Biochemist: The target is an asparaginase from Actinomycetota.

Its sequence is: MRLASVRSGLAETFDDVVAVAVDTEGTIVASSGDIAMPFYYRSAIKPIQAFAAISTGLDLPPEHLALASSSHGGYPVHIAIVRAMLADAGLDESALRTTPGRPRSRRADTALIERGDHTRRPILHNCSGKHAGWLAACVTAGWDTDTYLDPDHPLQRAIVDAVTAYTGLDPRPVGVDGCGAPTLRGDVCGLARAFAALDAAEELRSIRDAVAAYPALVAENRDDDGRVGAVWGGPQKGGAAGSFAMARAGIGIASKSVSGDSTNAILGALVLADRLGMITEGMRSALDRQFAPPVFGAGRVVGHVEVVAE

The starting minibinder is: SEKEKIKKELDEALKKLKKNEGALADPEDLAKFVDLAVRYYHLTGELSNEVKGEMLIEGVTFKTIKEKLSK

Here is the predicted structure of the unmutated complex.
Amino acid sequence: MRLASVRSGLAETFDDVVAVAVDTEGTIVASSGDIAMPFYYRSAIKPIQAFAAISTGLDLPPEHLALASSSHGGYPVHIAIVRAMLADAGLDESALRTTPGRPRSRRADTALIERGDHTRRPILHNCSGKHAGWLAACVTAGWDTDTYLDPDHPLQRAIVDAVTAYTGLDPRPVGVDGCGAPTLRGDVCGLARAFAALDAAEELRSIRDAVAAYPALVAENRDDDGRVGAVWGGPQKGGAAGSFAMARAGIGIASKSVSGDSTNAILGALVLADRLGMITEGMRSALDRQFAPPVFGAGRVVGHVEVVAE
Amino acid sequence: SEKEKIKKELDEALKKLKKNEGALADPEDLAKFVDLAVRYYHLTGELSNEVKGEMLIEGVTFKTIKEKLSK
Repeated sequence: MRLASVRSGLAETFDDVVAVAVDTEGTIVASSGDIAMPFYYRSAIKPIQAFAAISTGLDLPPEHLALASSSHGGYPVHIAIVRAMLADAGLDESALRTTPGRPRSRRADTALIERGDHTRRPILHNCSGKHAGWLAACVTAGWDTDTYLDPDHPLQRAIVDAVTAYTGLDPRPVGVDGCGAPTLRGDVCGLARAFAALDAAEELRSIRDAVAAYPALVAENRDDDGRVGAVWGGPQKGGAAGSFAMARAGIGIASKSVSGDSTNAILGALVLADRLGMITEGMRSALDRQFAPPVFGAGRVVGHVEVVAE
Repeated sequence: SEKEKIKKELDEALKKLKKNEGALADPEDLAKFVDLAVRYYHLTGELSNEVKGEMLIEGVTFKTIKEKLSK
């Protein structure tokens, strides 16, 4: 589908969004754009990566499992859970090989700056919950905790196996994500199949329940993906470079913004959900900014992002 | 209805807290949000995932809600 950012009645900028919806058998029930286009899933595949971690026998409480699946904003509650996951595994934050970063949320970052804390740290990175869950899995499995990011490490092989199983695609060659982890590729059909399975498969129940129950622990932005997570009524996960997926009622929906825009990826998924009759009047009202992202001028709305070709 | 009015006010209070870019929520805005959440929970027995999520971010607990309802 083609999106336009409209300002004062003029379509000013454009993006293409590739999107697909599949049922639990992998049958395409809706699509838009070049659904064979390859991309890195980025953080959108974290729920399946968390499944690989708990398949070692690692037992996480729901909040920790939500954090292991998260691109968190770096609020105190997020950092406390990351520390608790590490401590429960007999580790501390020095074990994290996550790229040193700052809180993703402006408010959380401002709070640290006002206390005089300008340090970039691995625990502050929005992926630190994933890395803590991976380290806990390594301790459970007896795997080396110094090399868990190596593509040949048993954890990373288990992740590739899980992603292959649930997407039905080979996610190799792997790339390097912003957090330093191997990042996995496919197409929107693979990501949609993985999320249809996340919604329906018994072995994924603990993960889908945690992701759906704790959108504020999973989400990067309280007003974007966090709002979708709070309203949708099923698992959802966004990733960098405009990757997004959600599932409910046995339907998996995945989208990729070609320009790499997360707002546009969410809108593309919502357009397919709406075509399928999955959007209630209440959901549309609660997601009004996601269905029509505002364009601002002089502190007021002067236009919206619009679907200009399906 | 009273339920629909309080829900609208709670949604507005939530939006105001989410717009805050400062280190701490404005104490008056937070107090209004908590009051509306308590009143809505009293009427319905429920809080939405979005309201619960904001409570987590702001450090407001269900213990706080239950204490206000016990009076």

Every structure and outcome we discuss is a computed prediction, with no binding measurements behind it.

What do Ala23Leu, Asn49His and Glu58Arg do to the binder?

Structural biologist: That variant ranks lower than the starting design, which remains the parent. Position 23 lies in a loop and the other two in helix 3. Neither design can be placed reliably on the target, so contacts offer no explanation.

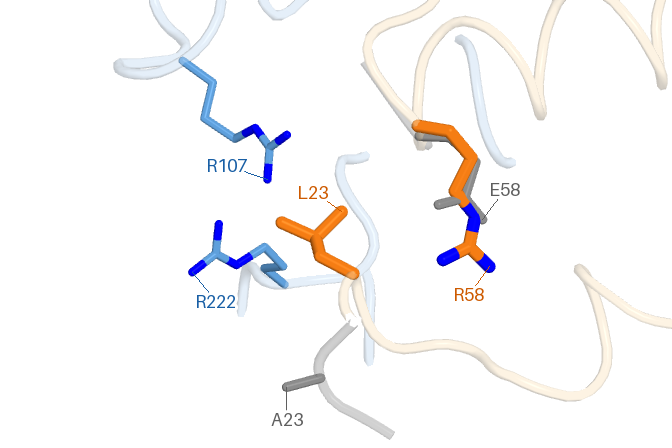
Ala23Leu and Glu58Arg with target Arg107 and Arg222, the parent overlaid on the variant's pose, with old side chains gray, new ones orange and target residues blue. Each close-up shows one of several predicted models, with close polar atoms joined by dashes; some don't hold up in repeat predictions, and the text doesn't count them.

Biochemist: What about Lys18Gly, Gly22Ser, Glu50Tyr and Glu54Asp?

Structural biologist: Predicted affinity is lower, and the binding mode is still undefined. Glycine at 18 might destabilize helix 1, but its effect can't be separated from the loop and helix 3 changes.

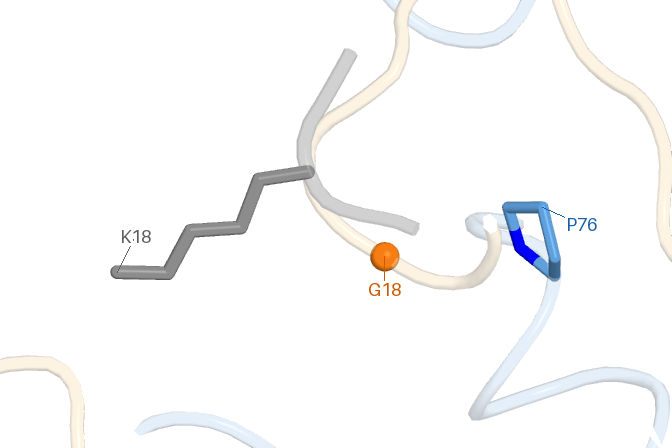
Lys18Gly with target Pro76, the parent overlaid on the variant's pose.

Biochemist: And Leu17Gln, Asn20His, Leu56Gly and Ile57Val?

Structural biologist: This is expected to be a weaker binder. It strips hydrophobic surface from helices 1 and 3, though without a dependable pose I can't point to a lost contact.

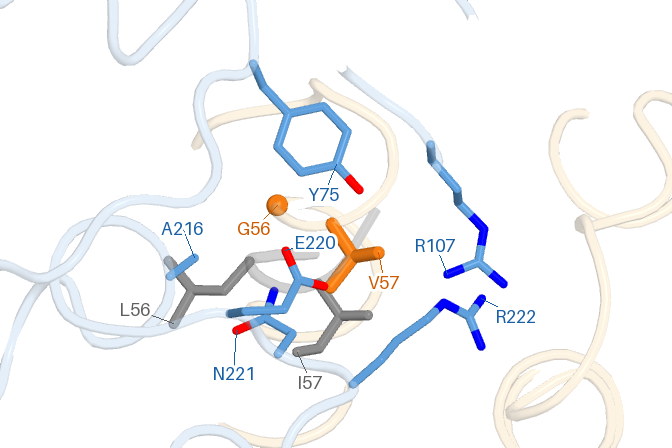
Ile57Val and Leu56Gly with target Tyr75, Ala216 and Asn221, the parent overlaid on the variant's pose.

Biochemist: How do Leu24Arg, Glu50Asp and Gly53Lys fare?

Structural biologist: The modelled interaction gets weaker. The loop and helix 3 gain positive charge and an acid is shortened, but where these side chains meet the target remains uncertain.

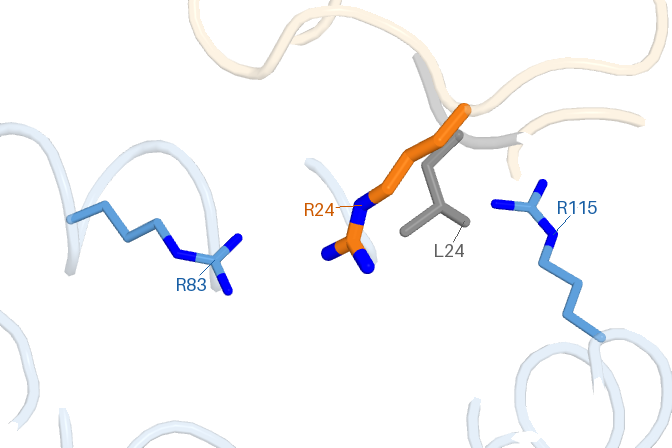
Leu24Arg with target Arg83 and Arg115, the parent overlaid on the variant's pose.

Biochemist: What happens with Leu17Met, Asn49Asp, Glu54Ile and Leu56Met?

Structural biologist: The variant ranks lower, so the starting design is still the parent. These changes in helices 1 and 3 yield no trustworthy complex to interpret.

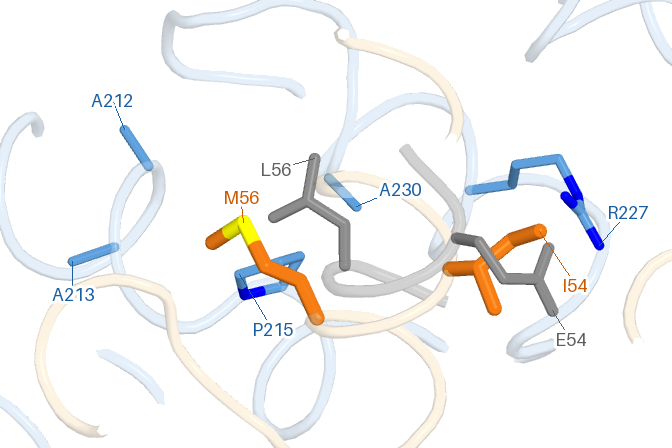
Leu56Met and Glu54Ile with target Ala213, Pro215 and Arg227, the parent overlaid on the variant's pose.

Biochemist: And Lys18Tyr, Lys52Ile and Glu58Arg?

Structural biologist: Predicted affinity is lower again. Lysines in helices 1 and 3 become more hydrophobic and an acid becomes basic, but the binder's placement stays unresolved.

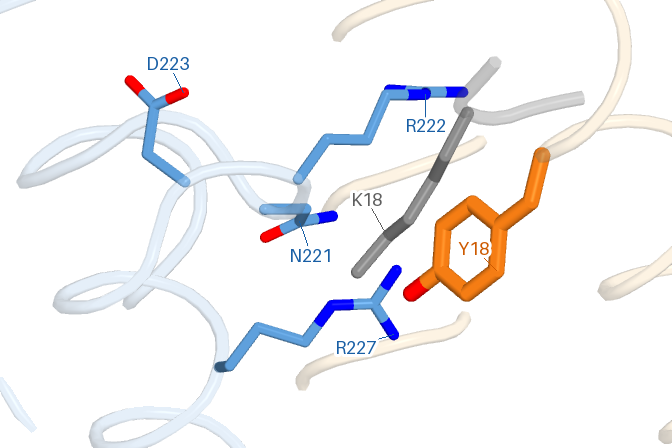
Lys18Tyr with target Asn221, Arg222, Asp223 and Arg227.

Biochemist: What about Leu17Met, Lys18Gln and Lys52Met?

Structural biologist: This variant ranks far higher and becomes the parent. A well-defined pose appears where there was none. In helix 1, Met17 and Gln18 make backbone hydrogen bonds with target Arg222, while Met52 in helix 3 rests against target Tyr214.

Removing two lysines plausibly eases repulsion from this arginine-rich site, and methionine suits an aromatic neighbour. No single substitution can take the credit, though. Leu17Met, and the loss of both lysines, have each already appeared in lower-ranking combinations.

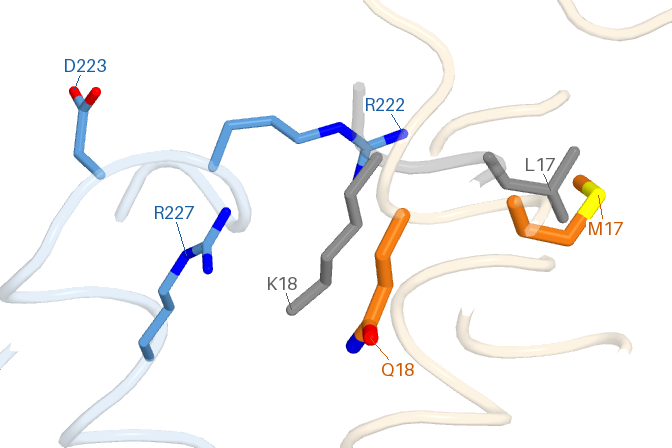
Lys18Gln and Leu17Met with target Arg222, Asp223 and Arg227.

Biochemist: On that parent, what do Glu21Leu, Gly22Glu and Thr64Glu do?

Structural biologist: The modelled interface improves, and all three carry forward. In the loop, Glu21 only grazes target Arg107, whereas Leu21 lies against target Arg222. Glu22 gives up glycine's backbone hydrogen bond to Arg107 and just brushes target Arg106, Arg107 and Thr110. Position 64, in helix 4, has no lasting contact either way.

Elsewhere, binder Glu50 gains a salt bridge to target Arg227, and binder Ile57 loses its packing against target Asn221. The gains presumably outweigh the losses.

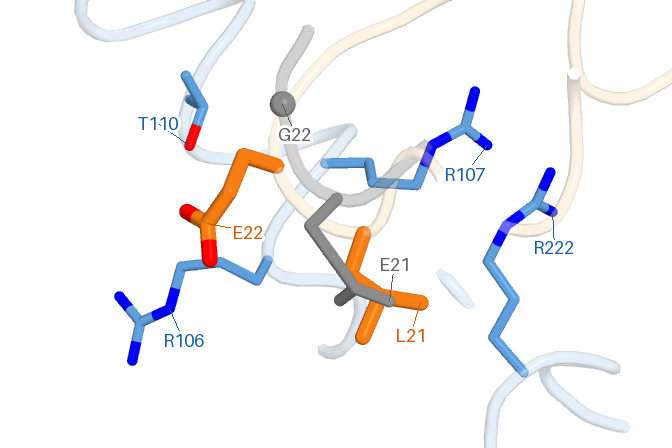
Gly22Glu and Glu21Leu with target Arg106, Arg107, Thr110 and Arg222.

Biochemist: How about Glu22Arg, Asn49Met and Glu54Gln?

Structural biologist: That is expected to be a much weaker binder, and it has no reliable pose. In the parent, Asn49 hydrogen-bonds to the backbone of target Ala212 and nestles against Ala213 and Pro215. Binder Glu54 hydrogen-bonds to target Asn221 and forms a salt bridge with Arg222. Glutamine cannot keep that bridge, and arginine at 22 would bring positive charge near target Arg106 and Arg107. Either could contribute.

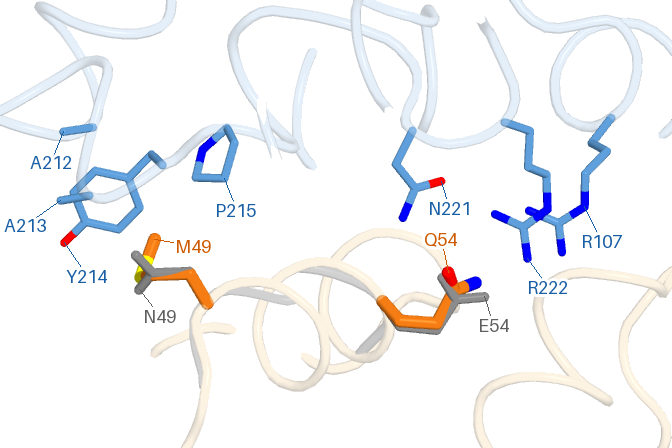
Asn49Met and Glu54Gln with target Ala212, Pro215, Asn221 and Arg222, the variant overlaid on the parent's pose.

Biochemist: What comes of Ala23Ser, Asn49Glu and Glu50Asp?

Structural biologist: Predicted affinity is far lower, and the placement becomes uncertain. Aspartate at 50 keeps the charge but may be too short to reach target Arg227. Glutamate at 49 would put a charge beside the target's nonpolar Ala213 and Pro215. Serine could in principle retain binder Ala23's backbone hydrogen bond to target Arg107, so its role is unclear.

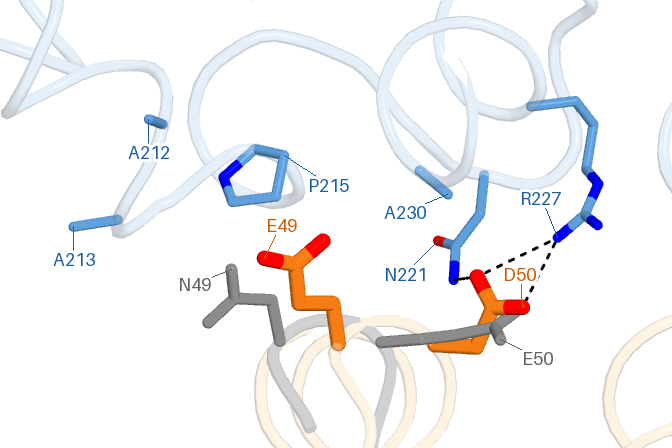
Asn49Glu and Glu50Asp with target Ala212, Ala213, Pro215 and Arg227.

Biochemist: And Gln18Leu, Glu50Asp and Phe62His?

Structural biologist: The modelled interaction gets much weaker, leaving no clear binding mode. The parent's Phe62, in helix 4, sits against target Glu63 and Tyr214, and the smaller, more polar histidine may fill that space poorly. The bridge from position 50 is again at risk. Binder Gln18 only skims target Asn221, Arg222 and Arg227 in this parent, so its contacts say little.

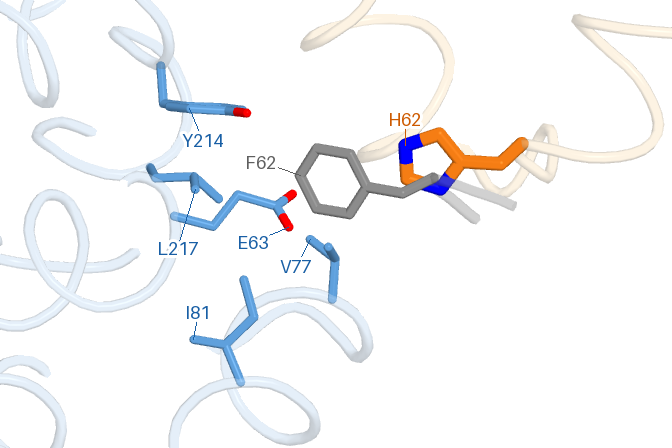
Phe62His with target Glu63, Val77, Ile81, Tyr214 and Leu217.

Biochemist: What is the effect of Leu21Asp, Glu54Arg, Leu56Arg and Glu58Tyr?

Structural biologist: The variant ranks far lower, with no convincing pose. The parent's Glu54 pairs with target Arg222, and its Glu58 with both Arg107 and Arg222. Reversing one charge and removing the other would forfeit those salt bridges. Binder Leu21 and Leu56, which lean on target Arg222 and Val77 respectively, also become charged, so packing probably suffers too.

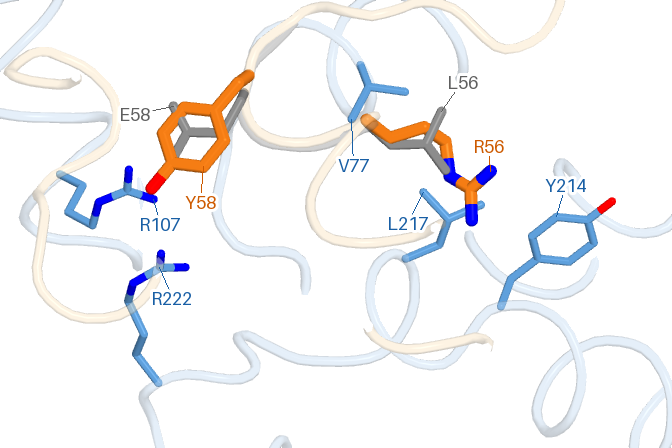
Leu56Arg and Glu58Tyr with target Val77, Arg107 and Arg222, the variant overlaid on the parent's pose.

Biochemist: How do Met17Glu, Glu22Ala and Ile57Thr compare with the parent?

Structural biologist: The modelled interface deteriorates sharply, and the pose is no longer dependable. Binder Ile57 packs against target Tyr75, and threonine offers that ring less hydrophobic surface. Alanine at 22 removes an acid near the target's arginines. Met17 bonds to target Arg222 through the backbone, so that contact doesn't reveal what its replacement does.

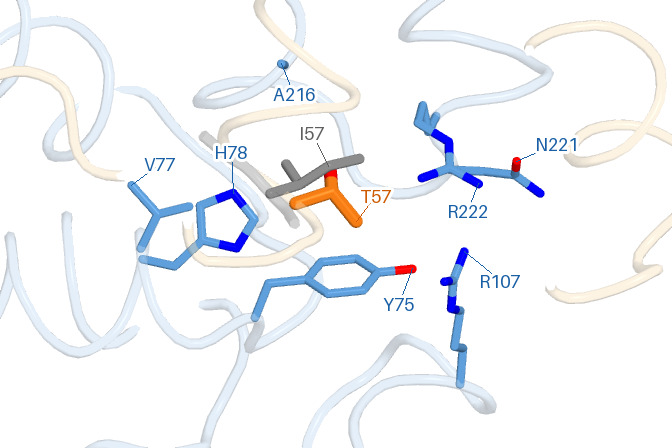
Ile57Thr with target Tyr75, Val77, Ala216 and Asn221.

Biochemist: What about Leu21Glu, Leu24Arg, Asn49Pro and Lys63Glu?

Structural biologist: Predicted affinity is higher, and this becomes the parent. Position 24 trades packing against target Tyr75 for a salt bridge with target Glu114. Pro49 keeps contact with target Pro215 while dropping asparagine's contacts with Ala212 and Ala213, so that hydrogen bond appears dispensable. Position 21 reverts to glutamate, leaving target Arg222 for glancing contact with Arg106 and Arg107. Binder position 63 has no persistent partner before or after.

Binder Gln18 and Glu22 also gain backbone hydrogen bonds to target Arg222 and Arg107 respectively, and Ala23 settles against target Thr110. The loop may be better seated, but Leu24Arg also occurs in an earlier, lower-ranking variant, so context seems to matter.

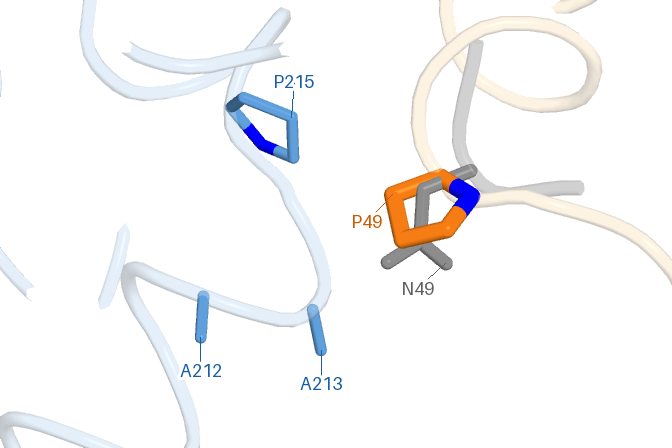
Asn49Pro with target Ala212, Ala213 and Pro215.

Biochemist: And Ala23Gly, Arg24Leu and Leu43Ala?

Structural biologist: The modelled interaction gets far weaker, so the parent stays. Gly23 keeps the backbone hydrogen bond to target Arg107 but loses alanine's packing against Thr110 and Ala111. Leu24 loses the bridge to target Glu114 and hardly reaches Arg107, and binder Glu22 loses its backbone bond to that arginine. This suggests a loosened loop, although position 43 in helix 2, without stable target contact in either form, could affect the fold.

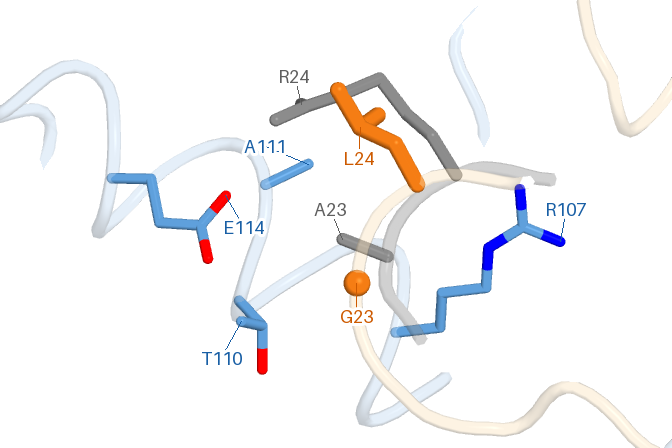
Ala23Gly and Arg24Leu with target Arg107, Thr110, Ala111 and Glu114.

Biochemist: Which design ranks highest overall?

Structural biologist: The current parent, which is expected to be a far stronger binder than the start. It carries Leu17Met, Lys18Gln, Gly22Glu, Leu24Arg, Asn49Pro, Lys52Met, Lys63Glu and Thr64Glu.

Its sequence is: SEKEKIKKELDEALKKMQKNEEARADPEDLAKFVDLAVRYYHLTGELSPEVMGEMLIEGVTFEEIKEKLSK

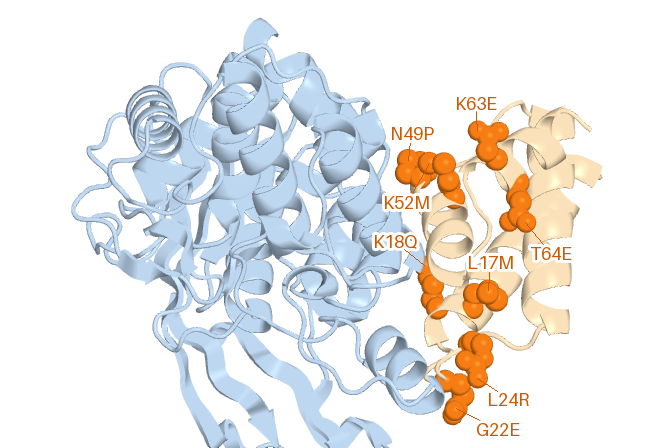
The whole final complex, with the target pale blue, the binder pale orange and side chains that differ from the start as orange spheres.

Biochemist: So what does this target want from a binder?

Structural biologist: The predictions favor acids facing its arginines, alongside hydrophobic packing. On binder helix 3, that means glutamates at 50, 54 and 58, pairing with target Arg227, Arg222 and Arg107 respectively. Nonpolar side chains suit the neighbouring surface: binder Pro49 on target Pro215, Met52 and Phe62 on Tyr214, Leu56 on Val77, and Ile57 on Tyr75 and Ala216.

Backbone hydrogen bonds link binder positions 17 and 18 to target Arg222, and 22 and 23 to Arg107. The favored design has uncharged residues at 17 and 18, alanine at 23 for close packing, and arginine at 24 to reach target Glu114.

The predictions disfavor shortening, neutralizing or reversing those helix 3 glutamates, putting polar or charged residues at 52, 56, 57 or 62, and removing the loop's side-chain contacts. Because the substitutions always come in groups, each of these preferences remains an inference.